Substitutions in a minibinder against Arabidopsis PSB27-H1

The target was the chloroplastic photosystem II repair protein PSB27-H1 of Arabidopsis thaliana.

Target sequence: AEDEEYIKDTSAVISKVRSTLSMQKTDPNVADAVAELREASNSWVAKYRKEKALLGKASFRDIYSALNAVSGHYVSFGPTAPIPAKRKARILEEMETAEKALTRGR

Starting minibinder sequence: EKKINVFESRGQFPKILKRLIKEGVDYDKADLLKWIYIKVGLDLVIELGSDEITYDDIHKKMVEVFKKRGLSEEDLKLLMKIVKEIINQ

Modelled complex:
């Protein structure tokens, strides 16, 4: 039950990262999407930081790190500043790795 | 002495990145140093069993991590100076 909720919530955050990073910089909704991602990230951290067993999981550690990297970019450079293509590719690769760990219960 | 909550202080991470870049650190390196700091915070929560950690806890672990990874003492000094300044704000 709690594993299912964690998987569901974490998958939703991964999807939000993917959709936000896929937006063209000229999309008028990009600033709102970045704000929504920040809110979703903060909510996810607040909810799951309390689960001691999750802190050691690869999925938690990878998502937490990736969320902070994405958030850090937009705070530093603004919501319309594109993440460099090479870094975006690495973040998306990290998301895929985290998703695989998540489905394996890791 | 002064304790910070690892999760509630995550707003400091973009400030650390910005300060490193301002000091002339390449973006990719600055991001790596910030990333290591983030992971150290998580490791300390697990090791100490508490969300509340001190600057001294962080510094000791960072020294250990930089030594193990073969990273430069110069980068460690700069990063930890910035971390200390931000924590004390």
């Amino acid at each position: 039950a709690e594993d299912e909720e964690y998987i569901k919530d974490t998958s939703a955050v991964i999807s939000k990262v993917r959709s936000t990073l896929s937006m063209q910089k000229t999309d008028p909704n990009v600033a709102d999407a970045v704000a929504e991602l920040r809110e979703a990230s903060n909510s996810w951290v607040a909810k799951y930081r309390k689960e001691k067993a999750l802190l050691g999981k690869a999925s938690f550690r990878d998502i937490y790190s990736a969320l902070n990297a994405v958030s850090g970019h937009y705070v530093s450079f603004g919501p319309t500043a594109p993440i460099p293509a090479k870094r975006k590719a690495r973040i998306l690769e990290e998301m895929e790795t985290a998703e695989k760990a998540l489905t394996r219960g890791r | 002495e002064k304790k910070i909550n690892v999760f509630e202080s995550r707003g400091q991470f973009p400030k650390i990145l910005k300060r490193l870049i301002k000091e002339g650190v390449d973006y990719d390196k600055a991001d790596l140093l910030k990333w290591i700091y983030i992971k150290v915070g998580l490791d300390l929560v697990i090791e100490l069993g508490s969300d509340e950690i001190t600057y001294d806890d962080i510094h000791k672990k960072m020294v250990e991590v930089f030594k193990k990874r073969g990273l430069s003492e110069e980068d460690l000094k700069l990063l930890m100076k910035i971390v200390k300044e931000i924590i004390n704000q």

All structures and changes in binding were predicted computationally, and none was measured experimentally.

The first design introduced p.Lys18Ser and p.Val45Trp into the binder, and predicted affinity decreased sharply. Binder Lys18 had grazed target Ser76, while binder Val45 had rested against target Leu55. The new complex could not be modelled reliably, so crowding by the larger tryptophan remained only a possible explanation.

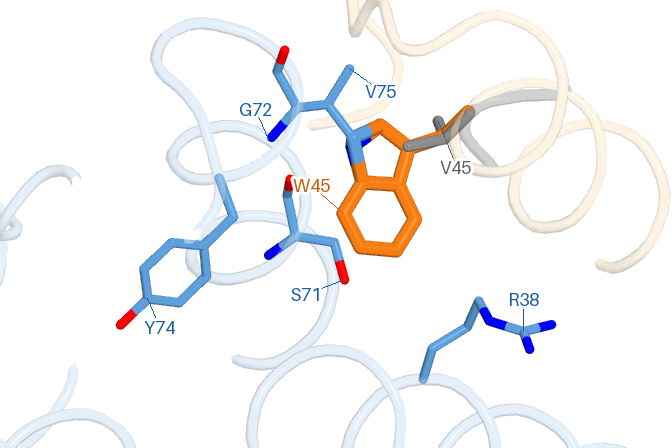
The p.Val45Trp site, with the old binder superposed on the new pose, showing the old side chain in gray, the new in orange and target Arg38, Ser71, Gly72, Tyr74 and Val75 in blue. Dashes in these pictures mark polar contacts in a single prediction; a bond that most other predictions lack is treated as absent in the text.

Combining p.Lys39Leu with p.Val45Leu was predicted to diminish binding. Binder Lys39 had lain just within reach of target Arg61, Asp62 and Ser65, a polar patch that may suit leucine poorly. Again no dependable pose emerged, and the starting sequence remained the incumbent, the best design so far.

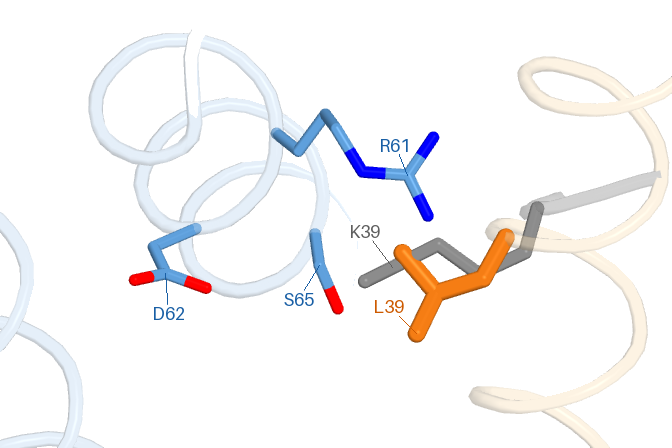
Substitution p.Lys39Leu beside target Arg61, Asp62 and Ser65.

With p.Asn5Trp and p.Asp31Tyr, predicted binding was weaker. The tryptophan lay against target Arg49 and the tyrosine against target Ala69 and Arg87, but the salt bridges from binder Asp31 to Arg87 and binder Glu8 to Arg49 disappeared. Added aromatic packing apparently did not compensate for the lost charge pairs.

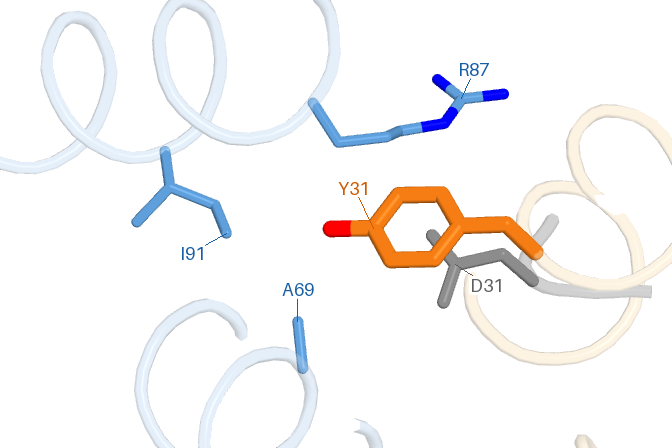
Substitution p.Asp31Tyr with target Ala69, Arg87 and Ile91.

The pair p.Lys34Asn and p.Trp35Asp was predicted to boost binding greatly, and both entered the incumbent. Binder Asn34 gave up the lysine's marginal contacts. Binder Asp35 preserved the tryptophan's hydrogen bond to target Ser65 and added a salt bridge to target Arg90, despite the nearby negative charge of target Glu94. That bridge plausibly drove the gain, although neither substitution was tested alone.

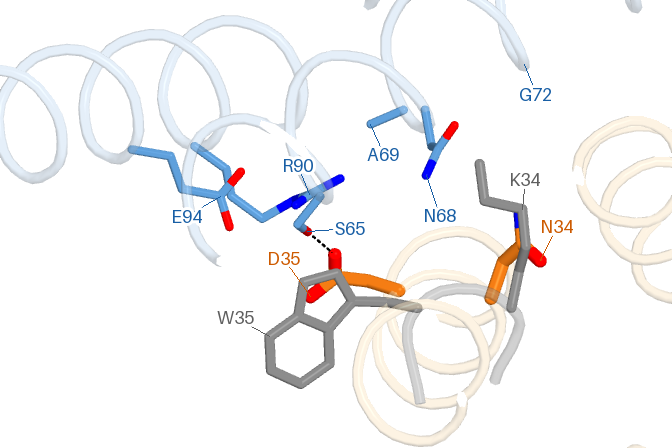
Substitutions p.Trp35Asp and p.Lys34Asn with target Ser65, Asn68, Arg90 and Glu94.

On this background, p.Ile46Val increased predicted affinity and was carried forward. Both side chains contacted target Leu55, so the contacts did not explain the benefit of a residue one carbon smaller.

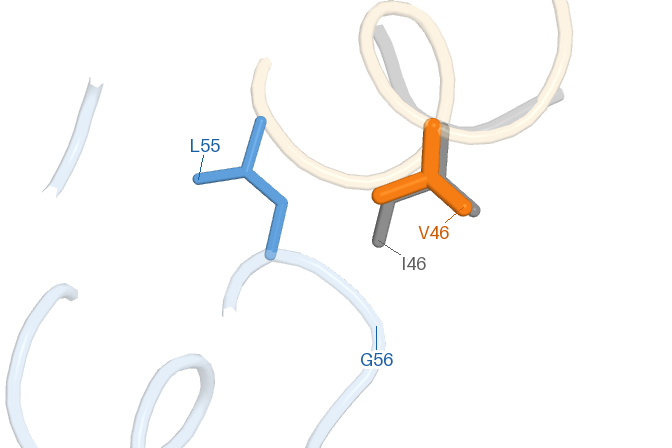
Substitution p.Ile46Val next to target Leu55 and Gly56.

Together, p.Ile38Thr and p.Asp43Ser were predicted to destabilize the complex severely. Binder Ile38 had nestled against target Tyr64, Ser65 and Asn68, whereas the smaller, more polar threonine no longer reached Ser65. At binder position 43, a salt bridge to target Arg61 became a hydrogen bond. Either change could have contributed.

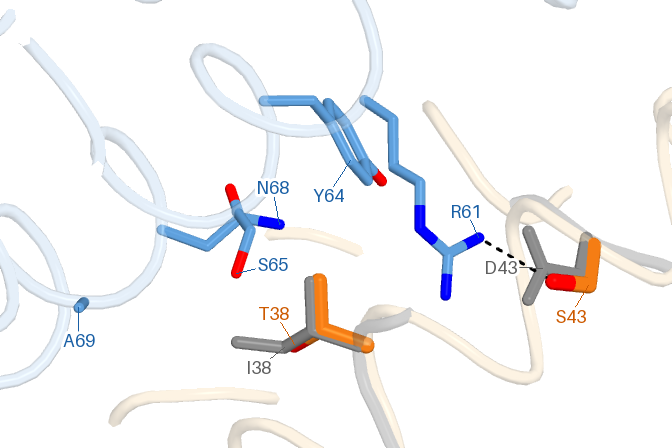
Substitutions p.Ile38Thr and p.Asp43Ser with target Arg61, Tyr64, Ser65 and Asn68.

A design carrying p.Gly11Asp and p.Ile38Pro had weaker predicted binding than the incumbent. Binder position 11 made no lasting target contact in either form. Proline at position 38 retained only target Asn68 and, lacking a backbone amide hydrogen, may also have disturbed the binder's second helix.

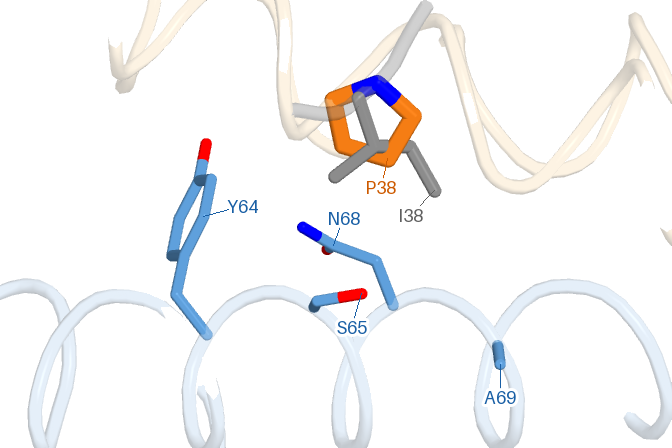
Substitution p.Ile38Pro facing target Tyr64, Ser65, Asn68 and Ala69.

Introducing p.Phe7Met and p.Asp28Trp was expected to hurt binding substantially. In the binder's first helix, methionine kept the phenylalanine's contacts with target Arg49 and Tyr64 and reached Phe60, but lost target Val45 and Leu55. The tryptophan exchanged a salt bridge to target Lys86 for packing against Lys86 and Arg87. Binder Asp31 and Asp51 also lost bridges to target Arg90 and Arg49, respectively, so both shape and charge pairing may have suffered.

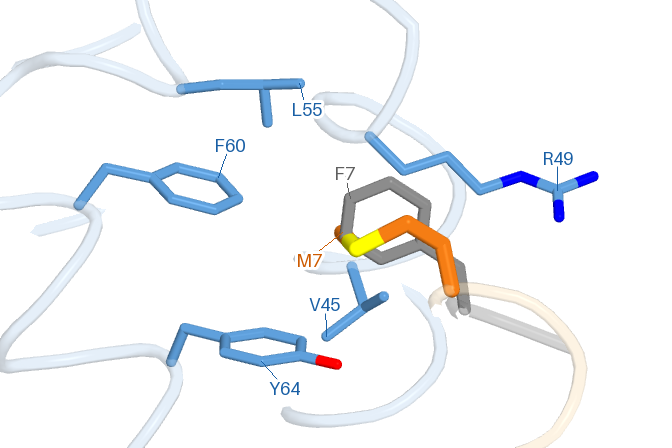
Substitution p.Phe7Met among target Val45, Arg49, Leu55, Phe60 and Tyr64.

When p.Glu8Lys accompanied p.Asp43Ser, predicted affinity decreased. Binder Lys8 placed a positive charge beside target Arg49, where glutamate had formed a salt bridge, and binder Ser43 let go of target Arg61. The result was consistent with both arginines preferring acidic partners, although the two effects could not be separated.

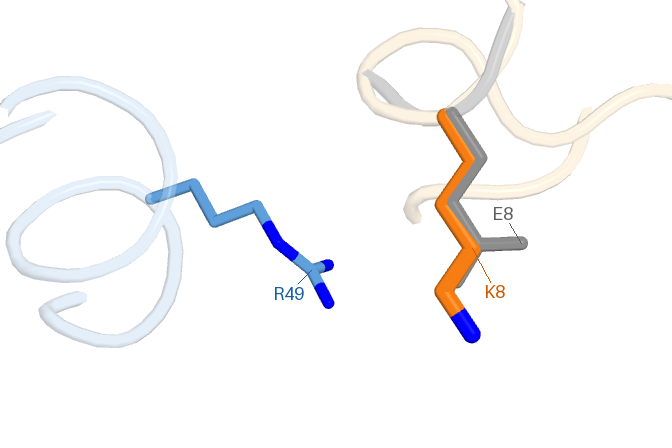
Substitution p.Glu8Lys opposite target Arg49.

The single substitution p.Arg10Leu was predicted to diminish binding. Binder Arg10 had hydrogen-bonded to target Asn42 and Asn68 while lying along target Val45 and Tyr64. Leucine touched only Asn68, presumably because it lacked both the reach and the polar tip of arginine.

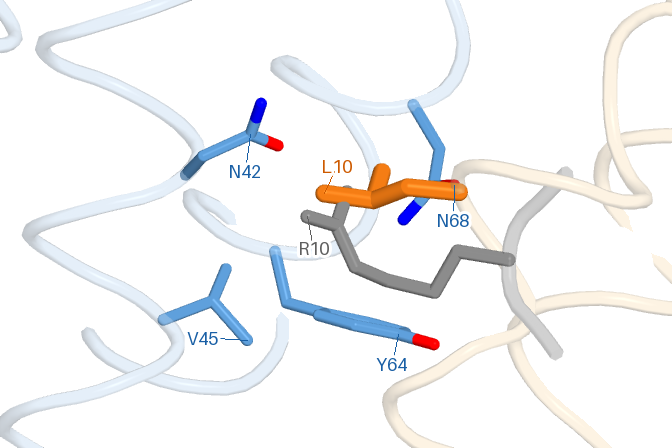
Substitution p.Arg10Leu with target Asn42, Val45, Tyr64 and Asn68.

After p.Pro14Ser, predicted binding was essentially unchanged, and the incumbent was retained. Binder Pro14 had contacted target Gly72 and Val75 and made a backbone hydrogen bond to target Ser76, whereas serine kept only Val75. The bridge from binder Glu8 to target Arg49 also vanished, suggesting that not every modelled contact was indispensable.

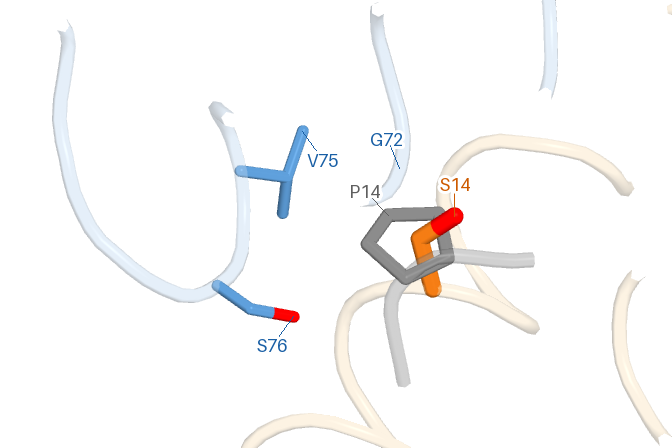
Substitution p.Pro14Ser near target Gly72, Val75 and Ser76.

Pairing p.Arg10Phe with p.Val46Tyr made predicted binding much weaker. Binder Phe10 spread across target Val45, Tyr64, Leu67, Asn68 and Ser71, and binder Tyr46 covered target Leu55 and Gly56. The broader packing probably could not replace the arginine's hydrogen bonds, though the bulky tyrosine may have carried its own cost.

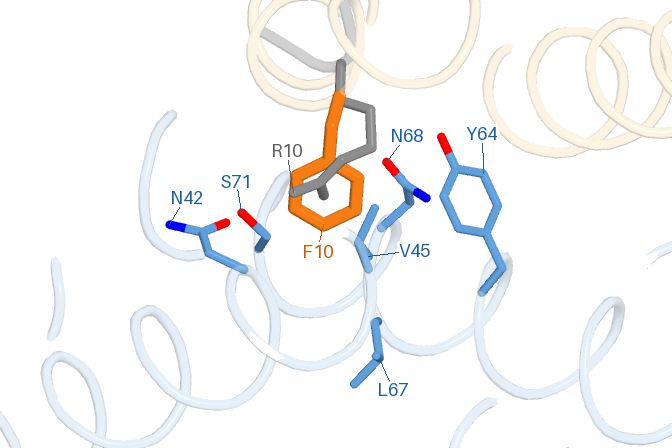
Substitution p.Arg10Phe with target Asn42, Val45, Tyr64, Leu67, Asn68 and Ser71.

For p.Arg10Leu with p.Asp35His, predicted affinity decreased steeply. Binder Leu10 contacted only target Tyr64. Binder His35 hydrogen-bonded to target Ser65 and Glu94 but lacked the bridge to target Arg90. Because the decline exceeded that for p.Arg10Leu alone, it supported a role for the negative charge at position 35.

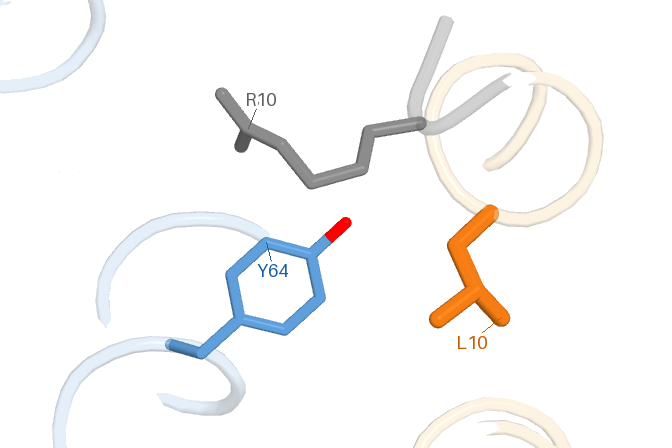
Substitution p.Arg10Leu and target Tyr64, with the old binder superposed on the new pose.

Substitution p.Gln12Ala was expected neither to help nor to hurt appreciably, and it was not kept. Neither side chain engaged the target steadily, which probably explained the tolerance of this first-helix position.

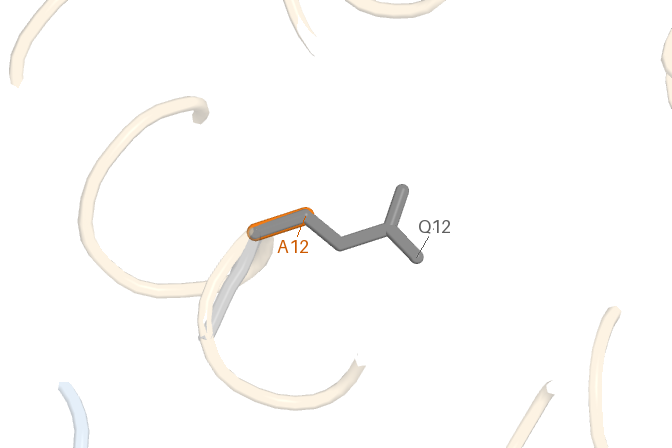
Substitution p.Gln12Ala, with no target residue near enough to draw.

The combination of p.Asn5Asp and p.Ile38Lys was predicted to destabilize the complex markedly. Binder loop residue 5 lost its hydrogen bond to target Arg49, and the aspartate formed no salt bridge in return. Binder Lys38 kept target Asn68 but left Tyr64 and Ser65, suggesting that a flexible, charged chain filled this site poorly.

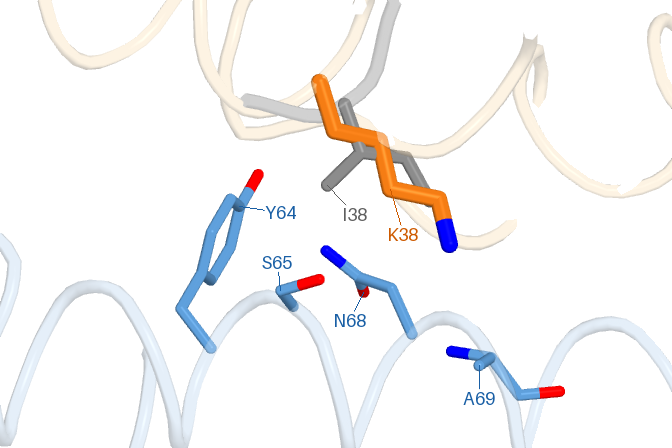
Substitution p.Ile38Lys facing target Tyr64, Ser65, Asn68 and Ala69.

With p.Val6Leu and p.Ile38Val, predicted binding was far weaker. Binder Leu6 gained packing and a backbone hydrogen bond with target Tyr64, which valine had only brushed, while binder Val38 lost target Ser65 and Asn68. Every replacement of Ile38 had thus reduced its packing, implying a close fit for isoleucine, although each came with a second substitution.

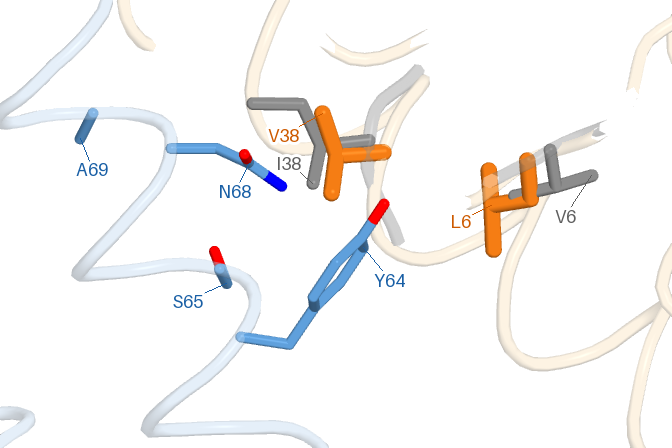
Substitutions p.Ile38Val and p.Val6Leu with target Tyr64, Ser65, Asn68 and Ala69.

On its own, p.Arg10Asn was predicted to diminish binding greatly. Asparagine can form hydrogen bonds, but it held none of the arginine's target partners and was probably too short to reach them. The more distant bridge from binder Asp31 to target Arg90 was also lost.

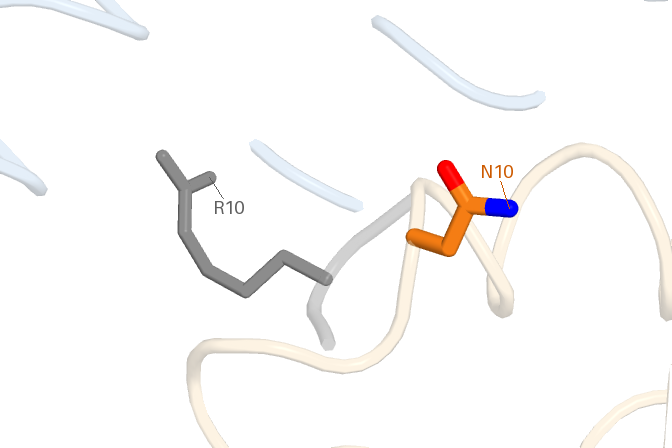
Substitution p.Arg10Asn, with the old binder superposed on the new pose and no target residue near enough to draw.

Substitutions p.Tyr27Pro and p.Ser72Pro made predicted binding slightly stronger, and both were kept. Binder Tyr27 had hydrogen-bonded to target His73 and Arg87 and leaned on Phe77, Pro84 and Arg87, whereas proline merely skimmed Arg87. Binder loop position 72 had no persistent target contact before or after. The contacts did not account for the gain, though either proline might have stiffened the backbone favorably.

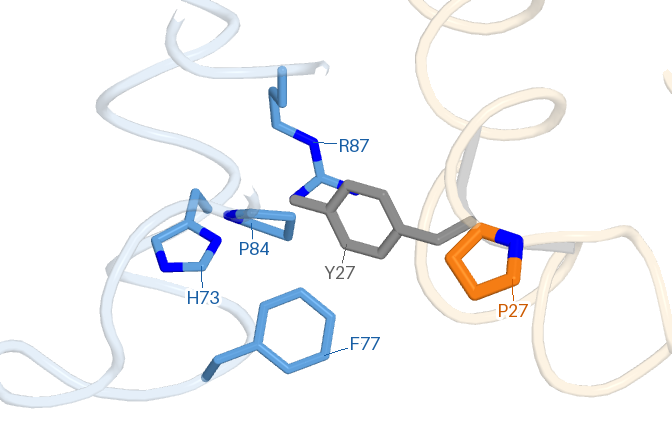
Substitution p.Tyr27Pro with target His73, Phe77, Pro84 and Arg87.

The best design overall therefore carried p.Tyr27Pro, p.Lys34Asn, p.Trp35Asp, p.Ile46Val and p.Ser72Pro. Its interface was modelled with confidence, and its predicted binding was much stronger than that of the starting binder.

Final sequence: EKKINVFESRGQFPKILKRLIKEGVDPDKADLLNDIYIKVGLDLVVELGSDEITYDDIHKKMVEVFKKRGLPEEDLKLLMKIVKEIINQ

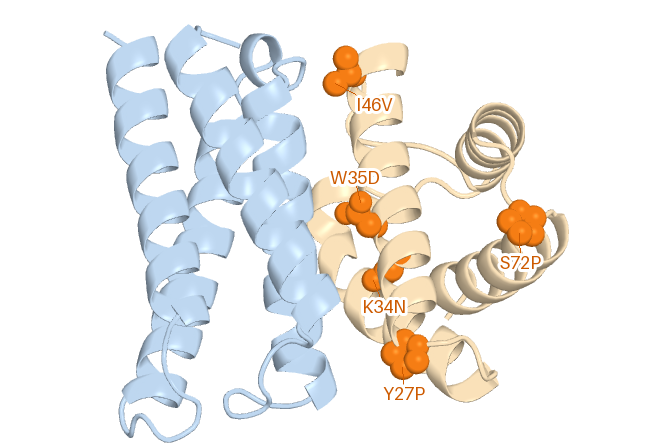
The whole final complex, with the target in pale blue, the binder in pale orange and side chains differing from the start as orange spheres.

Taken together, the predictions favored a binder with a closely fitted nonpolar center. Binder Phe7, Ile38 and Leu42 surrounded target Tyr64, and a compact valine at position 46 suited target Leu55. Position 10 was best served by arginine, which combined packing with hydrogen bonds to target Asn42 and Asn68. Around this center, the models favored acidic side chains facing target arginines: binder Glu8 and Asp51 at Arg49, Asp43 at Arg61, Asp31 at Arg87 and Arg90, and Asp35 at Arg90. Binder positions 12, 14 and 27 tolerated the changes tried. The predictions argued against replacing Arg10 and, on the evidence of paired substitutions, against altering Phe7 or Ile38, enlarging binder residues 45 or 46, or trading salt bridges for aromatic bulk, neutral groups or like charges.